# Editing an antibody against a bacterial DUF5615 domain-containing protein

The target is a bacterial DUF5615 domain-containing protein: MLLDEDSQAKYLVNLLQAAGHDVVTVNLVGLMNRPDSVVLDYARQDQRVLLTRNCDDFHELHQTNPIHSGILAVYQNSDVAKNMSYQLIVKAIANLEAAEYKLNNQFVILNQWNY

The starting antibody Fv, numbered sequentially along each chain: VH: EVQLQQSGPELVQPGASVKISCKTSGYDFDKNAIHWVKQSHGKSLEWIGGIDPSSDVTSYKQSFKDKATLTVDKSSSTAYMELNSLTSEDSAVYYCATGAFKYWGQGTLVTVSA VL: DILLTQSPAILSVSPGERVSFSCRASQSISNFLHWFQQRINGSPRLLIEYASTLGSGIPSRFSGSGSGTDFTLTINSVESEDIADYYCQQFRRLPFTFGSGTKLEIK

In silico complex, binder last:
């Protein structure tokens, strides 16, 4: 799983790793401040699911070229109290896995999976 | 001015451990990974691994997974690499570098005595 | 792992000559390649990033080209200070890997 610069919180990474995910960050691979197209192309090459909070940019990239290993988007709310917690993000991913949802070539709104 | 200042040379016995420090200044430590690179005498550069200080995410070349341990201390903007169970094969110069490889430390010579 | 093959191992040229260094990747790495200079007793110095972008503070006589699997570093007019080893490095995929290097000598 590749985490973009807005998704690299240590607590979130720890929860993802405890759930068994192989986590790579854009900071680790030297992609900080690079265009989102470069970040997505990097994820394509490594066959990694991309987790992002920069939803509109990656949605546009998905519409232009939908071939990838999956994009998990977390939408933010202007009311911070309505935002997904890190635990809910991990829960939403677990719900996708339990449903055996195929992430290849999909733009997935994680906010819809936190049940 | 960006600087990566590494700890001094180490002369150690086989089987010992060594911990090399890489103290950074002049940039945002949390927004730049630290990579470690081995260079044996007369040989090319070999990537050991890297660490993201903001998340502690690490990655290692497979051959170094049981050899090297990467850590950071955010309060001092310092990265560390510990090498364990040293053998003569571990004698080399070790570099730290920033995540884009733009800035490098001066290197730390590790010599494992016979 | 992605293998980087540099050729030749040694280049010997006169001051003022144009010189080119080759780096070939075992699989496509797009433009995710850096070039480094390492002088004797020195640390590696970033020359070219992303195959063709000149690094900060690097003289304009250095240039890089290529994408995919074949990459070239060029020095338009070699100066005596350019005596060094030159390495390519891919960062397309972990683990990151380096080429074996090319030594530049001045006649």
């Amino acid at each position: 799983m590749l985490l973009d610069e807005d998704s690299q919180a240590k607590y979130l990474v720890n929860l993802l790793q405890a759930a068994g995910h192989d986590v790579v960050t854009v900071n680790l691979v030297g992609l900080m401040n690079r265009p989102d197209s470069v970040v997505l192309d990097y994820a394509r090459q490594d066959q990694r699911v991309l987790l992002t909070r920069n939803c509109d940019d990656f949605h546009e990239l998905h519409q232009t070229n939908p071939i990838h290993s999956g994009i998990l988007a977390v939408y933010q709310n202007s009311d911070v109290a309505k935002n997904m917690s890190y635990q809910l993000i991990v829960k939403a991913i677990a719900n996708l896995e339990a449903a055996e949802y195929k992430l290849n070539n999909q733009f997935v709104i994680l906010n819809q999976w936190n049940y | 001015e960006v600087q990566l200042q590494q700890s001094g040379p180490e002369l150690v016995q086989p089987g010992a451990s060594v911990k090399i420090s890489c103290k950074t200044s002049g940039y945002d430590f949390d927004k730049n990974a630290i990579h470690w690179v081995k260079q044996s005498h007369g040989k090319s550069l070999e990537w050991i691994g890297g660490i993201d200080p903001s998340s502690d995410v690490t990655s290692y070349k497979q051959s170094f997974k049981d050899k090297a341990t990467l850590t950071v201390d955010k309060s001092s903007s310092t990265a560390y690499m510990e090498l364990n169970s040293l053998t003569s094969e571990d004698s080399a110069v070790y570099y730290c570098a920033t995540g884009a490889f733009k800035y490098w430390g001066q290197g730390t010579l590790v010599t494992v005595s016979a | 792992d992605i293998l980087l093959t540099q050729s030749p191992a040694i280049l010997s040229v006169s001051p003022g000559e144009r010189v080119s260094f080759s780096c070939r990747a075992s699989q496509s790495i797009s433009n995710f390649l850096h070039w480094f200079q390492q002088r004797i007793n020195g640390s590696p110095r970033l020359l070219i990033e992303y195959a063709s972008t000149l690094g900060s503070g690097i003289p304009s006589r250095f240039s890089g080209s290529g994408s995919g699997t074949d990459f070239t570093l060029t020095i338009n007019s070699v100066e005596s200070e350019d005596i060094a080893d030159y390495y390519c490095q891919q960062f397309r995929r972990l683990p990151f890997t380096f080429g074996s290097g090319t030594k530049l000598e001045i006649k």

All structures and binding outcomes here are computed predictions, not experimental measurements.

1. What follows from changing VH serine 55 to aspartate? Predicted affinity falls. The serine rests against target Val13, and with aspartate the antibody cannot be placed reliably. A charge may be unwelcome beside that hydrophobic side chain. The starting design remains the running best.

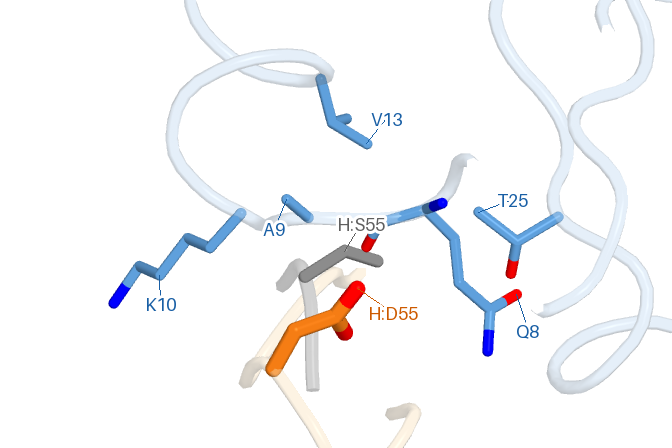
VH serine 55 (gray, old) to aspartate (orange, new), with target Lys10, Val13 and Thr25 in blue. These views use one predicted model apiece and draw its polar contacts as dashes; the text goes by what most predictions agree on, which may be fewer bonds.

2. How does VL serine 28 to isoleucine fare? The edit is predicted to be neutral and is not kept. Either residue only grazes target Gln45, suggesting that this side chain matters little. VL Arg92 picks up contacts with target Tyr42 and Gln45, without evident benefit.

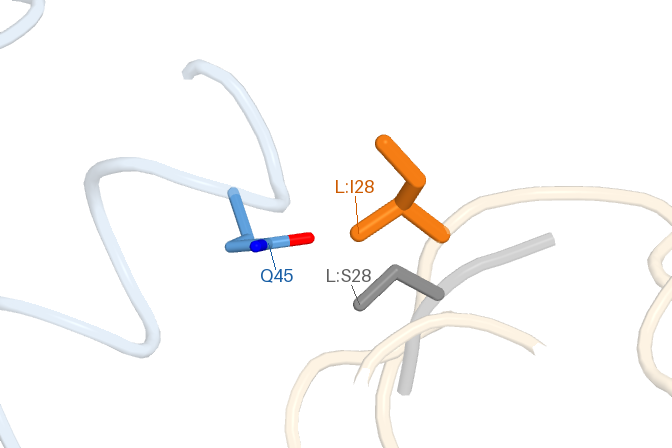
VL serine 28 to isoleucine, beside target Gln45.

3. What does VH lysine 31 to serine do? It is predicted to be deleterious and is dropped. The lysine lies against target Met32, but the variant has no dependable binding geometry, so the contacts leave the cause unsettled.

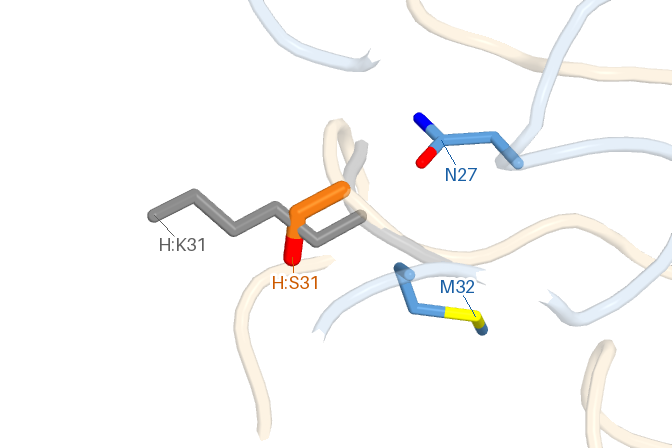
VH lysine 31 to serine, with target Asn27 and Met32.

4. What happens on changing VH serine 55 to lysine, VL phenylalanine 91 to leucine and VL leucine 94 to tyrosine? The modelled interface deteriorates, and the running best stands. Beforehand, VH Ser55 touches target Val13, the VL Phe91 backbone hydrogen-bonds to target Tyr42, and VL Leu94 meets target Val24 and Val29. Larger side chains might crowd the valines, but the variant's placement is uncertain and no edit can be singled out.

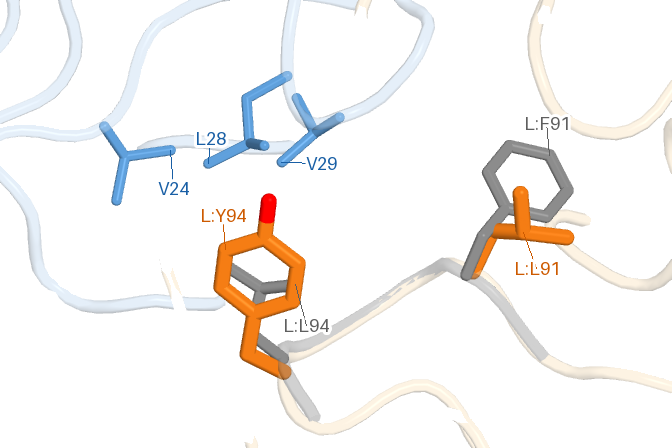
VL leucine 94 to tyrosine and phenylalanine 91 to leucine, overlaid on the earlier pose with target Val24, Leu28 and Val29.

5. And VL leucine 94 to asparagine, alone? This is predicted to be damaging and is discarded. Leucine covers target Val24 and Val29, while asparagine yields no reliable complex. That greasy patch probably prefers an aliphatic partner to one bearing a polar group.

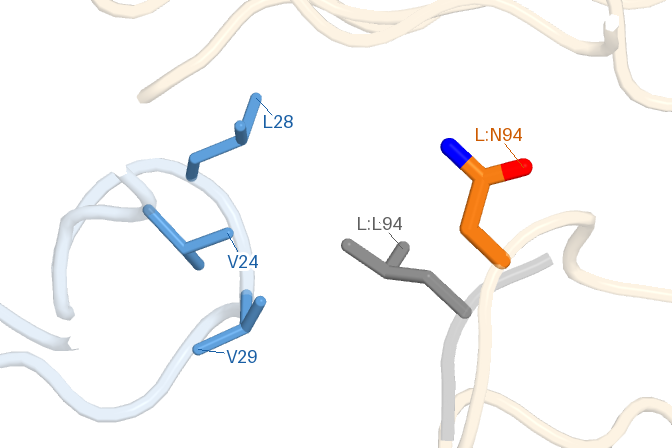
VL leucine 94 to asparagine, near target Val24, Leu28 and Val29.

6. What comes of combining VH asparagine 32 to leucine, VH serine 55 to aspartate and VL arginine 92 to lysine? Predicted affinity falls, so none is kept. In the running best, the VH Asn32 backbone bonds to target Asn27, VH Ser55 touches target Val13, and VL Arg92 engages target Asp41, Tyr42 and Gln45. The new contacts cannot be assigned with confidence. The aspartate, unfavorable alone in trial 1, could be enough to explain the decline.

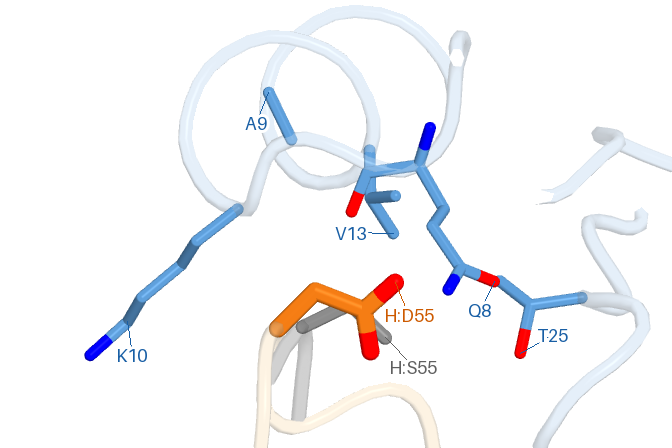
VH serine 55 to aspartate, with target Lys10, Val13 and Thr25.

7. What is the effect of VL arginine 92 to isoleucine? It is predicted to be beneficial and enters the running best. Arginine's contacts with target Asp41, including a hydrogen bond, disappear. Isoleucine keeps the bond from its own backbone to target Tyr42 and nestles against both that tyrosine and target Gln45. A compact hydrophobic side chain seems to suit the aromatic ring better than a flexible, charged one.

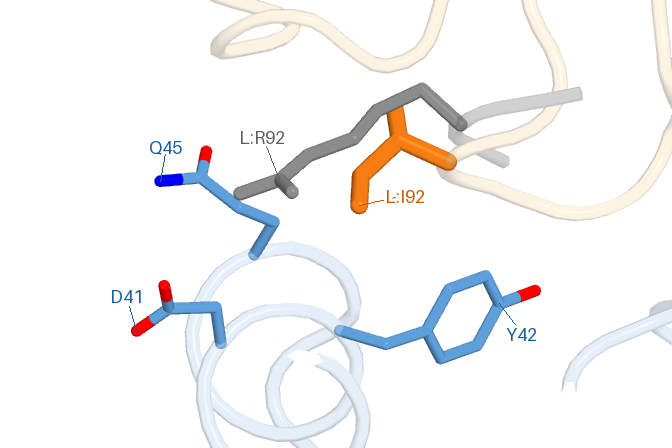
VL arginine 92 to isoleucine, with target Asp41, Tyr42 and Gln45.

8. How does the design respond to VH alanine 33 to glycine? The modelled interface improves, and the edit is carried forward. Alanine's contact with target Leu28 goes, while glycine bonds backbone to backbone with target Asn27. Removing the methyl group may let the loop settle differently. Elsewhere, VH Ser54 gains a hydrogen bond to target Asn27 as VH Asn32 loses one. VL gains contacts with target Tyr42 and Gln45 but gives up some with target Val29 and Val38.

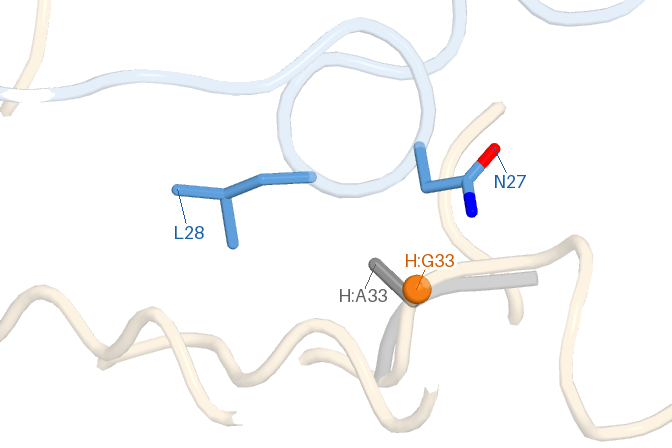
VH alanine 33 to glycine, beside target Asn27 and Leu28.

9. What about VH lysine 31 to threonine, VH valine 57 to histidine and VL phenylalanine 91 to isoleucine? Predicted affinity falls sharply, and the set is dropped. VH position 31 stays marginal. VH His57 still touches target Val13 but trades packing against target Val23 and Thr25 for hydrogen bonds to target Gln17 and the Val23 backbone. VL Ile91 loses the backbone bond to target Tyr42, as VH Asp30 does with target Asn27. The new polar contacts apparently cannot repay these losses.

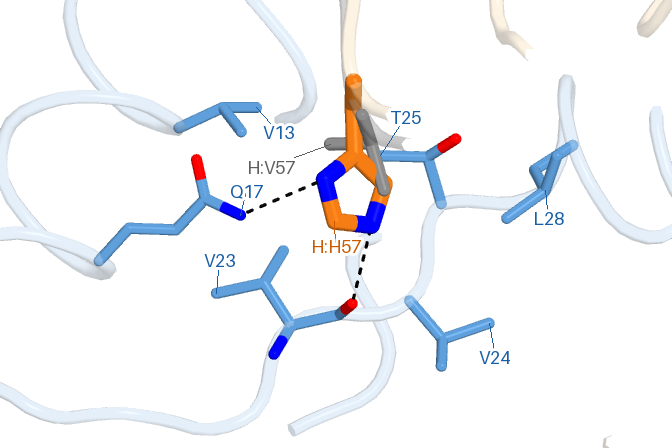
VH valine 57 to histidine, with target Val13, Gln17, Val23 and Thr25.

10. Where do VH lysine 31 to aspartate, serine 54 to glycine and valine 57 to leucine lead? Together they are predicted to be advantageous, giving a new running best. VH Leu57 keeps valine's contacts and also reaches target Val24 and Leu28. VH Asp31 remains peripheral, and VH Gly54 gives up serine's bond to target Asn27. Fuller hydrophobic coverage is a plausible reason, although this trial does not isolate the leucine.

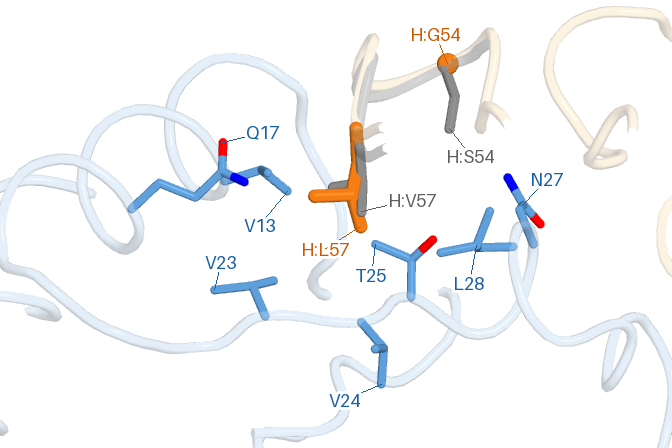
VH valine 57 to leucine and serine 54 to glycine, with target Val13, Val23, Val24, Thr25, Asn27 and Leu28.

11. What results from VH glycine 54 to proline, VL serine 30 to tyrosine and VL arginine 93 to tyrosine? The trio is predicted to be severely damaging and is not adopted. VH Gly54 only brushes target Lys10, but VL Ser30 touches target Gln45, and VL Arg93 bonds to that residue's backbone and forms a salt bridge with target Asp46. No trustworthy arrangement emerges for the variant. A stiffened loop, bulky rings or lost polar contacts could each contribute.

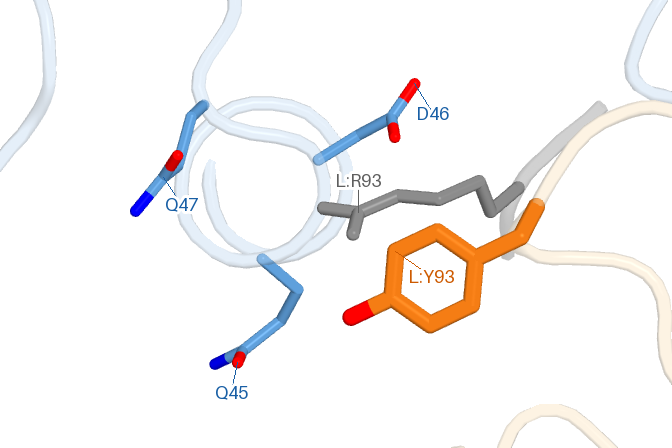
VL arginine 93 to tyrosine, near target Gln45, Asp46 and Gln47.

12. How do VH aspartate 31 to phenylalanine, VH aspartate 52 to arginine and VL tyrosine 50 to glutamate fare? The modelled interface deteriorates greatly, leaving the running best unchanged. VH Asp31 makes little contact, whereas VH Asp52 hydrogen-bonds to target Thr25 and Asn27, and VL Tyr50 lies against target Arg34 and Val38. The new geometry is uncertain, but a long cation is unlikely to reproduce aspartate's bonds, or glutamate the ring's packing.

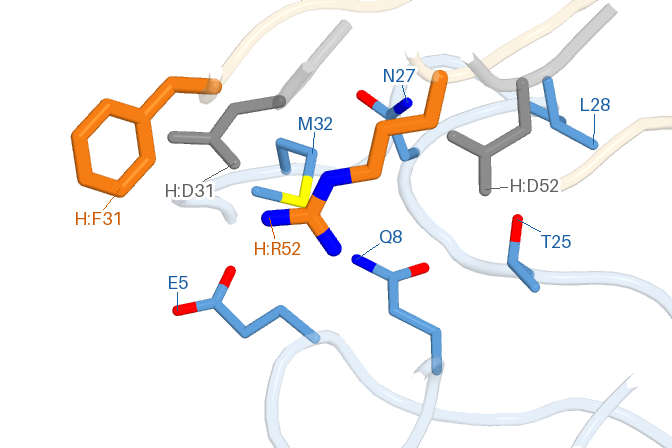
VH aspartate 52 to arginine and aspartate 31 to phenylalanine, with target Thr25, Asn27 and Met32.

13. What do VH glycine 33 to serine, VH aspartate 56 to tyrosine and VL phenylalanine 32 to asparagine bring? They are predicted to be strongly deleterious and are discarded. VH Ser33 adds bonds to the target backbone at Asn27 and Leu28. However, VH Tyr56 touches target Lys10 without the former salt bridge, and VL Asn32 loses the ring's packing against target Asp41 and Tyr42. Other VL contacts with target Tyr42 and Gln45 also vanish, and the losses seem to outweigh the added bonds.

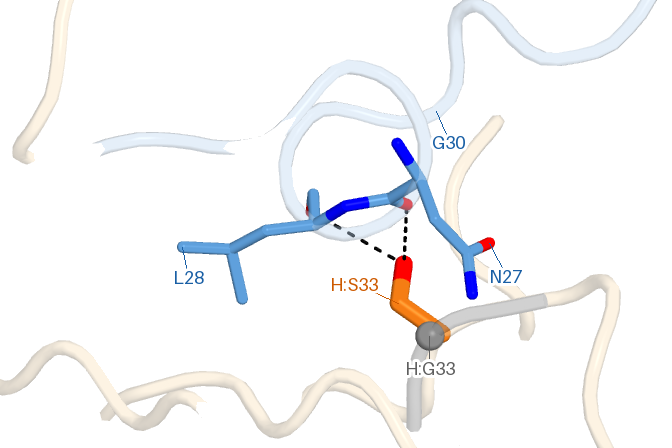
VH glycine 33 to serine, with target Asn27, Leu28 and Gly30.

14. What happens with VH proline 53 to asparagine, VH aspartate 56 to glutamate and VL arginine 93 to serine? Predicted affinity rises, and all three join the running best. VH position 53 has no lasting target contact either way, VH Glu56 preserves the salt bridge to target Lys10, and VL Ser93 gives up the one to target Asp46. VH Asp52 and Ser59 gain packing against target Leu28, and VH Ala100 against target Gly30, while VH Gly33 loses its bond to target Asn27. These mixed shifts do not clearly explain the gain.

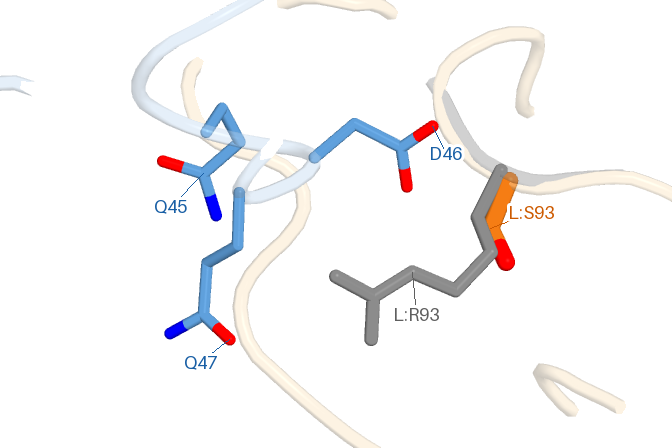
VL arginine 93 to serine, near target Gln45, Asp46 and Gln47.

15. What follows from VH histidine 35 to lysine, glycine 50 to leucine and aspartate 52 to serine? Predicted affinity falls steeply, and none is retained. Beforehand, VH His35 bonds to the backbone of target Leu28, VH Gly50 skims that residue, and VH Asp52 bonds to target Thr25 and Asn27. The variant cannot be positioned reliably, perhaps because the edits disrupt these bonds and add bulk beside them.

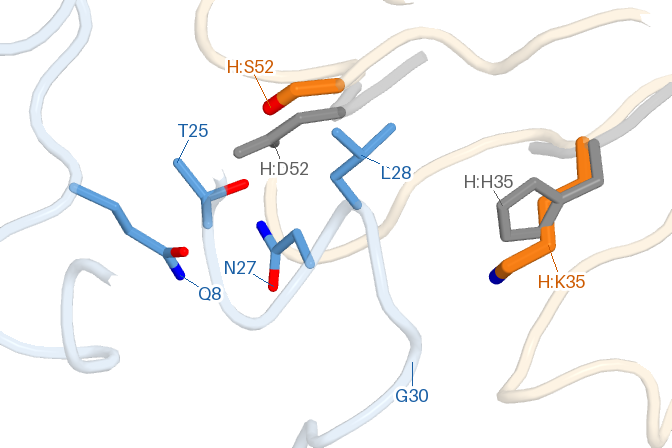
VH aspartate 52 to serine and histidine 35 to lysine, overlaid on the earlier pose with target Thr25, Asn27 and Leu28.

The overall best design comes from trial 14 and includes the edits of trials 7, 8 and 10. Its interface is confidently modelled and is predicted to be far better than the starting one: VH: EVQLQQSGPELVQPGASVKISCKTSGYDFDDNGIHWVKQSHGKSLEWIGGIDNGSELTSYKQSFKDKATLTVDKSSSTAYMELNSLTSEDSAVYYCATGAFKYWGQGTLVTVSA VL: DILLTQSPAILSVSPGERVSFSCRASQSISNFLHWFQQRINGSPRLLIEYASTLGSGIPSRFSGSGSGTDFTLTINSVESEDIADYYCQQFISLPFTFGSGTKLEIK

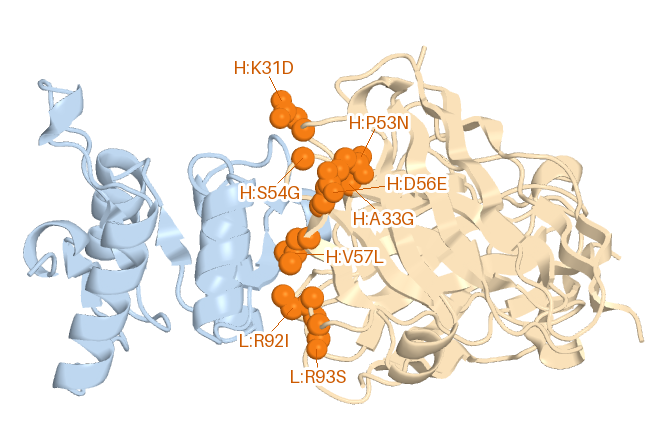
The whole final complex, with the target pale blue, the binder pale orange and side chains that differ from the start as orange spheres.

For this target, the predictions favor hydrophobic packing alongside a few specific polar contacts. In VH, that means an aliphatic residue such as Leu57 over target Val13, Val23 to Thr25, and Leu28. It also means Asp52 bonding to target Thr25 and Asn27, His35 bonding to the target Leu28 backbone, an acid at 56 facing target Lys10, and glycine at 33.

In VL, they favor Ile92 against target Tyr42 and Gln45, and leucine at 94. The best design also keeps the rings of VL Phe32 and Phe91 on target Tyr42, VL Tyr50 on target Arg34 and Val38, and VL Phe96 on target Val29.

The predictions disfavor aspartate at VH 55, serine at VH 31 and asparagine at VL 94. Less certainly, since the edits come in groups, they also warn against replacing VH Asp52, removing the VL rings at 32, 50 and 91, or trading hydrophobic packing for extra hydrogen bonds.